# Fitting an antibody Fv to a YciI family protein

This site on a YciI family protein from Vibrio poses a problem of mixed chemistry. An arginine and a lysine, both flexible and positively charged, lie near nonpolar proline, valine and leucine side chains on a surface made mostly of helices and loops. A binder has to cover the nonpolar parts while offering partners to any polar groups it takes out of water.

Target sequence: MAWIAFLSNKQSHLMSSELLEAHIEYLRKIWPTGVLTLCGPLADDTAIMVFNVDSEQQAKLLVDGDPFSEVNYYQNVRYVEFMDANPGNNFLFEEALRIMSTSEYKSKIDMLKLSRI

Starting antibody Fv: VH: QVQLVQSGAELKKPGASVKLSCKASGYTFDDYFLSWVKQATGQGLEWIGEIDALNGKTYYNEKFKGRATLTADKSTSTAYMELRSLRSEDSAVYFCARQIMESLFDIWGTGTTVTVSS VL: DIQMTQSPSSLSASVGDRVTITCKASDHIKLLLAWYQQKPGQAPRLLISGAIVRQTGVPSRFSGSGTGKDYTLTISSLQPEDFATYYCQQIYSNTFTFGGGTKVEIK

The two are predicted to dock like this:
Amino acid sequence: MAWIAFLSNKQSHLMSSELLEAHIEYLRKIWPTGVLTLCGPLADDTAIMVFNVDSEQQAKLLVDGDPFSEVNYYQNVRYVEFMDANPGNNFLFEEALRIMSTSEYKSKIDMLKLSRI
Amino acid sequence: QVQLVQSGAELKKPGASVKLSCKASGYTFDDYFLSWVKQATGQGLEWIGEIDALNGKTYYNEKFKGRATLTADKSTSTAYMELRSLRSEDSAVYFCARQIMESLFDIWGTGTTVTVSS
Amino acid sequence: DIQMTQSPSSLSASVGDRVTITCKASDHIKLLLAWYQQKPGQAPRLLISGAIVRQTGVPSRFSGSGTGKDYTLTISSLQPEDFATYYCQQIYSNTFTFGGGTKVEIK
Repeated sequence: MAWIAFLSNKQSHLMSSELLEAHIEYLRKIWPTGVLTLCGPLADDTAIMVFNVDSEQQAKLLVDGDPFSEVNYYQNVRYVEFMDANPGNNFLFEEALRIMSTSEYKSKIDMLKLSRI
Repeated sequence: QVQLVQSGAELKKPGASVKLSCKASGYTFDDYFLSWVKQATGQGLEWIGEIDALNGKTYYNEKFKGRATLTADKSTSTAYMELRSLRSEDSAVYFCARQIMESLFDIWGTGTTVTVSS
Repeated sequence: DIQMTQSPSSLSASVGDRVTITCKASDHIKLLLAWYQQKPGQAPRLLISGAIVRQTGVPSRFSGSGTGKDYTLTISSLQPEDFATYYCQQIYSNTFTFGGGTKVEIK
């Protein structure tokens, strides 16, 4: 399982070369471990970090360890669990088949088939 | 194949110096740090220091600062550790390890045994 | 320097046993911990990074867990090739430190 942290409410006035260097040093510490798989700023002045961890608490520990968090550079963080779709898991094919076998999903599909032309 | 091949065993007297080598192959030497780790017989592991293979910048465990010198030769893809003023406590196996950025040690060398005896 | 206290220092176990090894850090290390396996006369082999991430080729019977200061390596069903010494390492600080090791022996 994986976790996305959505970082928002950026405090741009807190940025400095010292803060940026500390942040980069932190990223260089955690990236090789495999717990962080993707991160970066978004065009809307927010950012994401994608974690390969087992719980929201672990993702929060990693966000809280970032020098950005020490100064509240992003004041809001929302954590969302997700499933990473990739070639290694055939883009979640088996998980999709499992979901399709549920009675709720089967009912939705049966209704769709009855309405197709 | 990614490999770190270390130089052969050394027998030294107290007060001497030793210079160990760690030859890298199978990867771009300049892209990684290398660390050196000491393991005395029957003891745990102790980090000595690291070197950035690109620019030669070094960082040392304070315990070894002043006695250990790390260098790298990019043209031969070889890292070196010199340990001076040897004591009997320096008898150990010394490993080099490839280091991803300033973090993880993913590939370890073969180890070099240093024996310091009077 | 962050001290790593590893326990037990040794244990005896049989094939098929569940084995648990712990490391306690003297300060919070934020999952920045690695586990190594070392067999006699060999270099350490990286098993787990980031406290929980198995390296390629490491069997699924090896798992890591932990938070803050307290970290655990578990072998769910010990195999003959797993008799070795295991070390944790914190990589949070700029001075890397290792636990004292845990020797897993045949009972």

All structures and binding outcomes described here are computed, and none has been measured. Binder residues carry the label VH or VL, and numbering runs sequentially along each chain instead of following an antibody scheme. Each design is made from the running best, initially the starting Fv, and compared with it.

## 1. VH L104R

VH Leu104, in CDR-H3, rests against target Pro32. True or false: L104R is predicted to strengthen binding?

False; predicted binding gets far weaker, and leucine stays. The design has no reliable modelled placement on the target, so its contacts are unknown. A long, charged arginine is probably a poor substitute for leucine against the nonpolar proline ring.

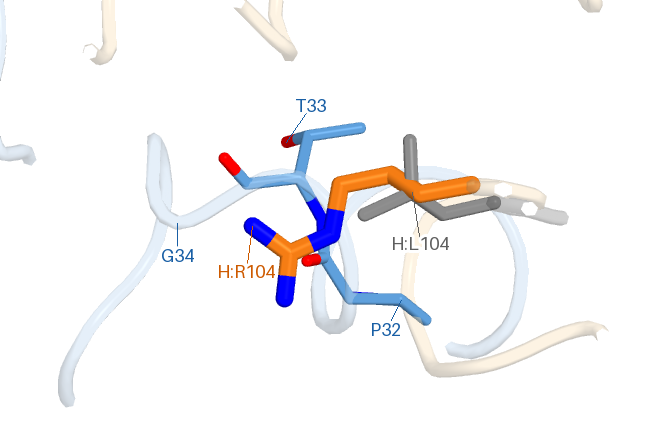
VH L104R is overlaid on the earlier design's pose, with the old side chain gray, the new one orange, and target Pro32, Thr33 and Gly34 blue. Throughout, dashed lines are the polar contacts of just the one model drawn; the discussion ignores those that don't recur across predictions.

## 2. VL S49H

VL Ser49, a framework residue, lies against target Thr33 and hydrogen-bonds to its backbone. Does predicted binding rise after S49H?

No, it falls sharply, and serine is retained. No dependable arrangement of the complex emerges. The likely difficulty is that a histidine ring cannot fit where a small hydroxyl reaches the target backbone.

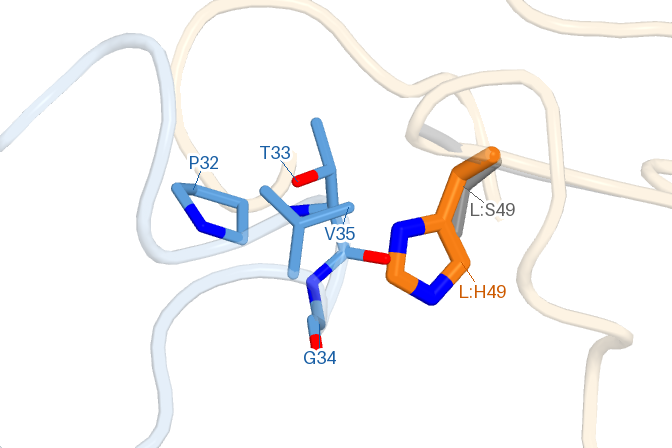
VL S49H is overlaid on the earlier design's pose beside target Pro32, Thr33, Gly34 and Val35.

## 3. VH M101L

Consider M101L in CDR-H3, where VH Met101 touches target Arg28 and Pro32. Does it raise, lower or preserve predicted binding?

It raises it, and this design becomes the running best. VH Leu101 touches the same target residues, so a change of partners does not explain the gain. Leucine is branched and less flexible than methionine, and may cover this patch with less loss of freedom.

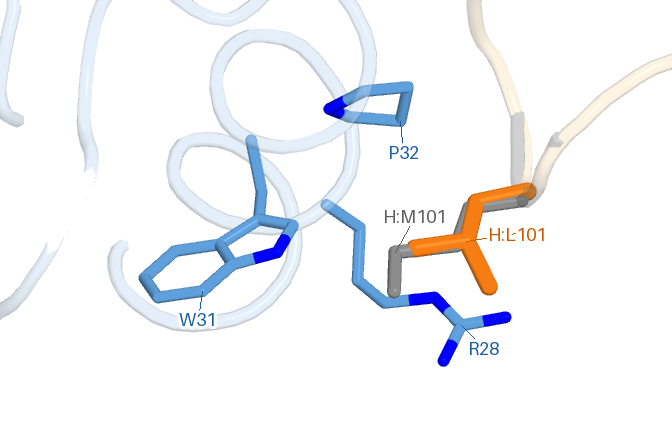
VH M101L is shown with target Arg28, Trp31 and Pro32.

## 4. VL V53I

In the running best, VL Val53 of CDR-L2 sits against target Gly34. Does the V53I design gain or lose predicted affinity?

Neither; predicted affinity is about the same, and valine stays. Isoleucine keeps the contact with target Gly34 and also reaches target Val35 and Asn52. There seems to be room for a larger nonpolar group, but the added contacts bring no clear benefit.

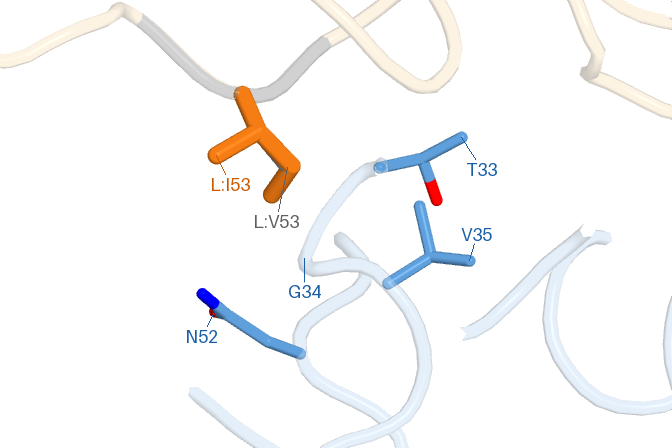
VL V53I is shown with target Thr33, Gly34, Val35 and Asn52.

## 5. VH Q99M

VH Gln99, in CDR-H3, has no persistent contact with the target. Is Q99M predicted to strengthen or weaken binding?

It is predicted to weaken it, and the mutation is dropped. Methionine makes no lasting contact either, but VH Glu102 loses its packing against target Arg28, and VH Ser103 its packing against target Pro32. This suggests that the glutamine helps hold the loop in shape for its neighbours.

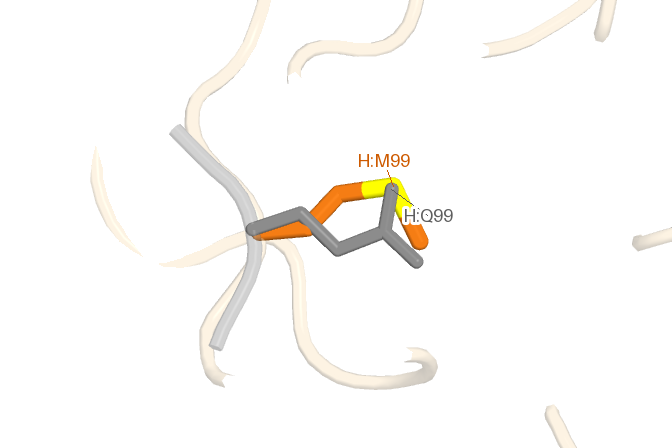
VH Q99M is shown with no target residue near enough to draw.

## 6. VH L104R

With VH Leu101 now in place, VH Leu104 still leans on target Pro32. What is L104R likely to do to binding in this background?

It is likely to diminish it greatly, so the running best is unchanged. Once again the design cannot be placed on the target with confidence. The repeated result suggests that arginine is ill suited here whether VH position 101 holds methionine or leucine.

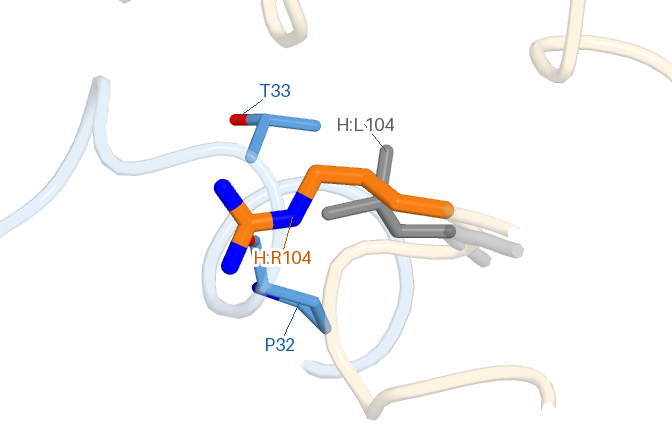
VH L104R is overlaid on the earlier design's pose beside target Pro32 and Thr33.

## 7. VL V53Q

VL Val53 contacts Gly34 in a target loop. True or false: V53Q is expected to strengthen binding?

False; computed binding gets weaker, and valine remains. Glutamine still touches target Gly34 and adds hydrogen bonds to the backbone and side chain of target Asn52. Those bonds may not repay the cost of taking an amide out of water. Since isoleucine is tolerated, the position appears to prefer a branched nonpolar side chain.

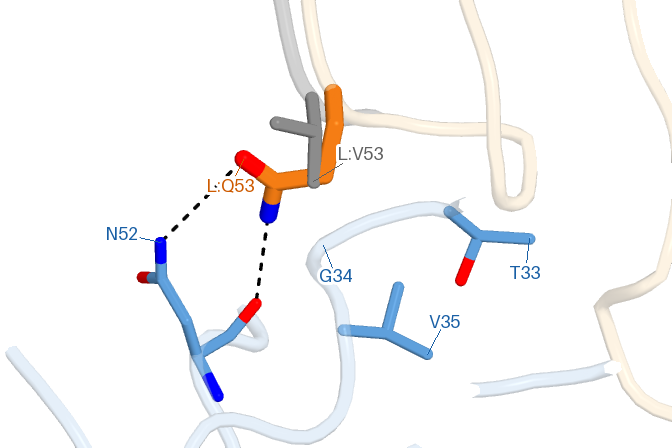
VL V53Q is shown with target Thr33, Gly34, Val35 and Asn52.

## 8. VH D52Q

VH Asp52, in CDR-H2, makes no consistent contact with the target. Does modelled binding rise after D52Q?

Yes, it rises, and D52Q joins M101L in the running best. Glutamine also has no regular partner on the target, although VL Lys30 now meets target Leu61. Removing a negative charge might subtly alter the loops or the way the Fv sits, but the contacts do not establish a cause.

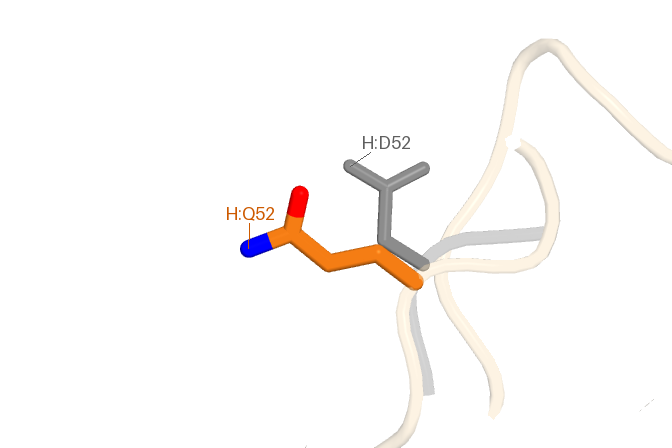
VH D52Q is shown with no target residue close enough to include.

## 9. VL N94V

Consider N94V in CDR-L3, where VL Asn94 only grazes target Lys29. Does it raise, lower or preserve predicted binding?

It lowers it greatly, and asparagine is kept. The modelled complex is too uncertain to show new contacts. Nearby, the backbones of VL Ile91 and Ser93 hydrogen-bond to target Lys29 in the starting Fv. A nonpolar, beta-branched valine may distort this loop or make it less hospitable to the lysine's charge.

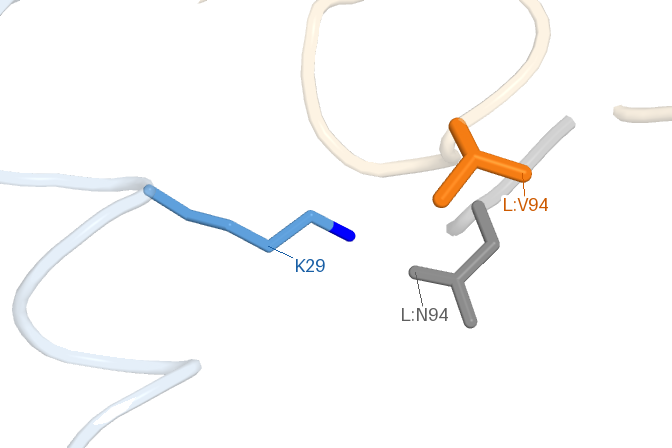
VL N94V is shown with target Lys29.

## 10. VL L31M

VL Leu31, in CDR-L1, lies against Gln58 and Leu62 on a target helix. Does the L31M design gain or lose computed affinity compared with the running best?

Neither; computed affinity is roughly conserved, and leucine stays. Methionine keeps target Gln58 but loses target Leu62, while VL Leu32 picks up a contact with target Lys29. These packing changes may offset each other.

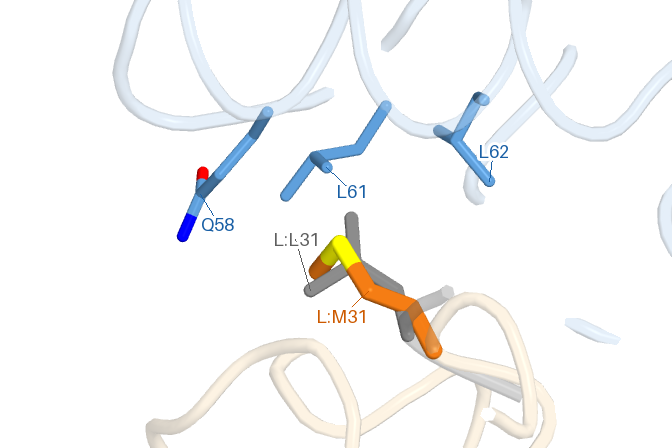
VL L31M is shown with target Gln58, Leu61 and Leu62.

## 11. VL F96E

VL Phe96, in CDR-L3, makes only glancing contact with target Lys29. Is F96E predicted to strengthen or weaken binding?

It is predicted to weaken it, so phenylalanine remains. Despite its opposite charge, glutamate forms no lasting contact with the lysine. Target Lys29 loses hydrogen bonds to the backbones of VH Glu102 and VL Ile91, and bonds instead to the VL Tyr92 backbone and to VL Asn94. VL Lys30 also leaves target Leu61. The aromatic ring probably supports the original arrangement of loops around target Lys29.

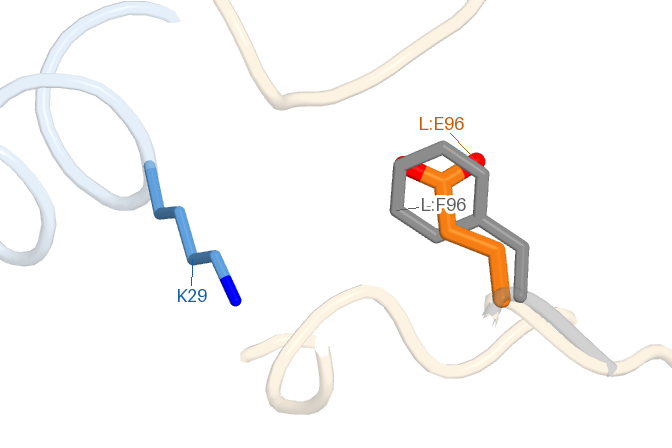
VL F96E is shown with target Lys29.

## 12. VH S103T

VH Ser103, in CDR-H3, hydrogen-bonds to the backbone of target Lys29 and nestles against that residue and target Pro32. What is S103T likely to do to binding?

It is likely to diminish it greatly, and serine stays. Threonine keeps the interactions with target Lys29 but loses target Pro32. The lysine exchanges its hydrogen bond to the VH Glu102 backbone for one to the VL Tyr92 backbone. Contacts of VH Leu104 with target Thr33 and of VL Lys30 with target Leu61 also disappear. An extra methyl group seems enough to disturb this close fit.

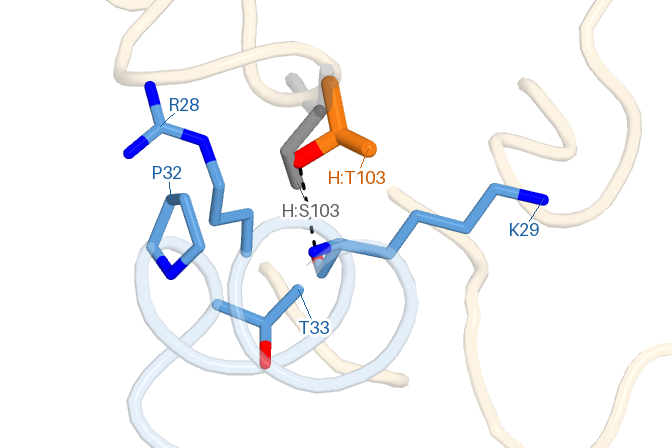
VH S103T is shown with target Arg28, Lys29, Pro32 and Thr33.

## 13. VL K30N

VL Lys30, in CDR-L1, rests on target Leu61. True or false: K30N is predicted to strengthen binding?

True, predicted binding improves, and K30N enters the running best. Asparagine only brushes target Leu61, Leu62 and Gly65, and VH Leu104 loses its contact with target Thr33. Added packing therefore does not explain the gain. A short, neutral side chain may be easier to accommodate beside the target's leucines than a long, charged one.

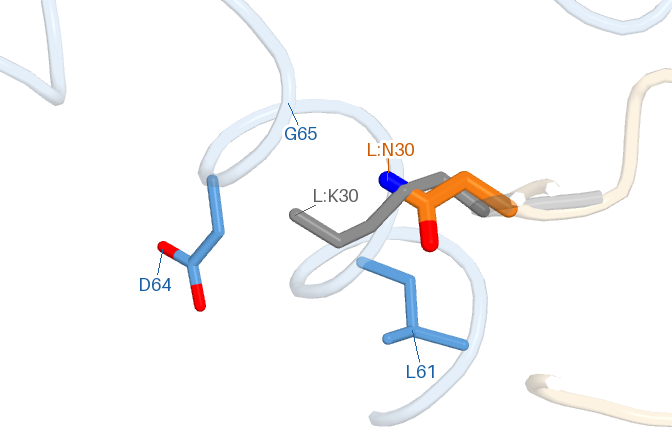
VL K30N is shown with target Leu61, Asp64 and Gly65.

## 14. VL S49N

VL Ser49 still touches target Thr33 and hydrogen-bonds to its backbone. Does computed binding rise after S49N?

No, it falls steeply, and the mutation is not kept. Asparagine touches target Thr33 but lacks the hydrogen bond. Taken with the histidine result, this suggests that polarity alone is insufficient, and that serine's small size and hydroxyl placement matter.

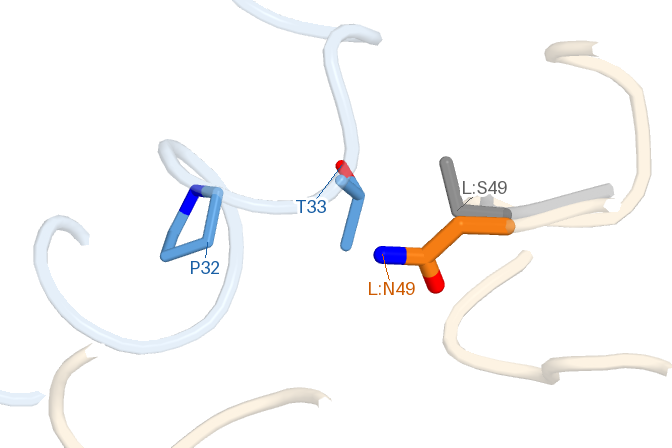
VL S49N is shown with target Pro32 and Thr33.

## 15. VL G50A

Consider G50A in CDR-L2, where VL Gly50 lightly skims target Thr33 and Val35. Does it raise, lower or preserve predicted binding?

It lowers it greatly, and glycine is retained. No trustworthy bound arrangement emerges, leaving the cause uncertain. Alanine's methyl group may crowd the interface, or the loop may need a backbone shape that glycine adopts more easily.

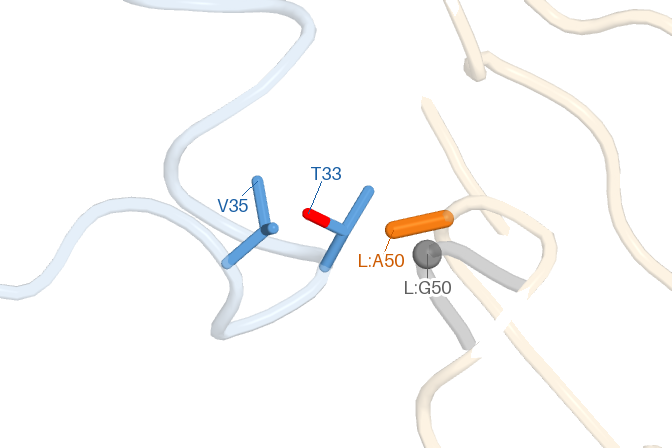
VL G50A is shown with target Thr33 and Val35.

## The resulting design and what the target favors

The overall best is design 13, which carries VH M101L, VH D52Q and VL K30N. It is predicted to bind far better than the starting Fv, and its interface is modelled with confidence.

Final sequence: VH: QVQLVQSGAELKKPGASVKLSCKASGYTFDDYFLSWVKQATGQGLEWIGEIQALNGKTYYNEKFKGRATLTADKSTSTAYMELRSLRSEDSAVYFCARQILESLFDIWGTGTTVTVSS VL: DIQMTQSPSSLSASVGDRVTITCKASDHINLLLAWYQQKPGQAPRLLISGAIVRQTGVPSRFSGSGTGKDYTLTISSLQPEDFATYYCQQIYSNTFTFGGGTKVEIK

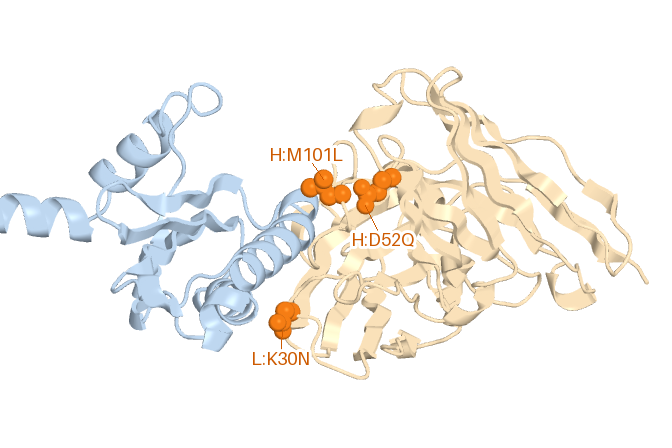
The whole final complex is shown with the target pale blue, the binder pale orange and the side chains that differ from the start as orange spheres.

The predictions favor a binder that fits closely around the target stretch from Arg28 to Val35. In CDR-H3, nonpolar VH Ile100, Leu101 and Leu104 cover target Pro32, while acidic VH Glu102 forms a salt bridge with target Arg28. The backbones of VH Glu102, VL Ile91 and VL Ser93 hydrogen-bond to target Lys29. Small residues are preferred at VH Ser103 and VL Ser49, whose hydroxyls reach the target backbone, and at VL Gly50.

Around this core, the modelled interface uses nonpolar side chains. VL Leu31 meets target Gln58 and Leu62, VL Leu32 meets target Ile30, VL Ile52 meets target Val53, and VL Val53 meets target Gly34 and Val35. Methionine at VL 31 and isoleucine at VL 53 are tolerated without clear gain. Neutral amides are favored over the original charged residues at VL 30 and VH 52.

The predictions argue against enlarging the small residues at VH 103, VL 49 and VL 50, and against arginine at VH 104 or glutamine at VL 53. They also favor keeping VH Gln99, VL Asn94 and VL Phe96, which have little or no contact with the target but may shape the loops that hold it.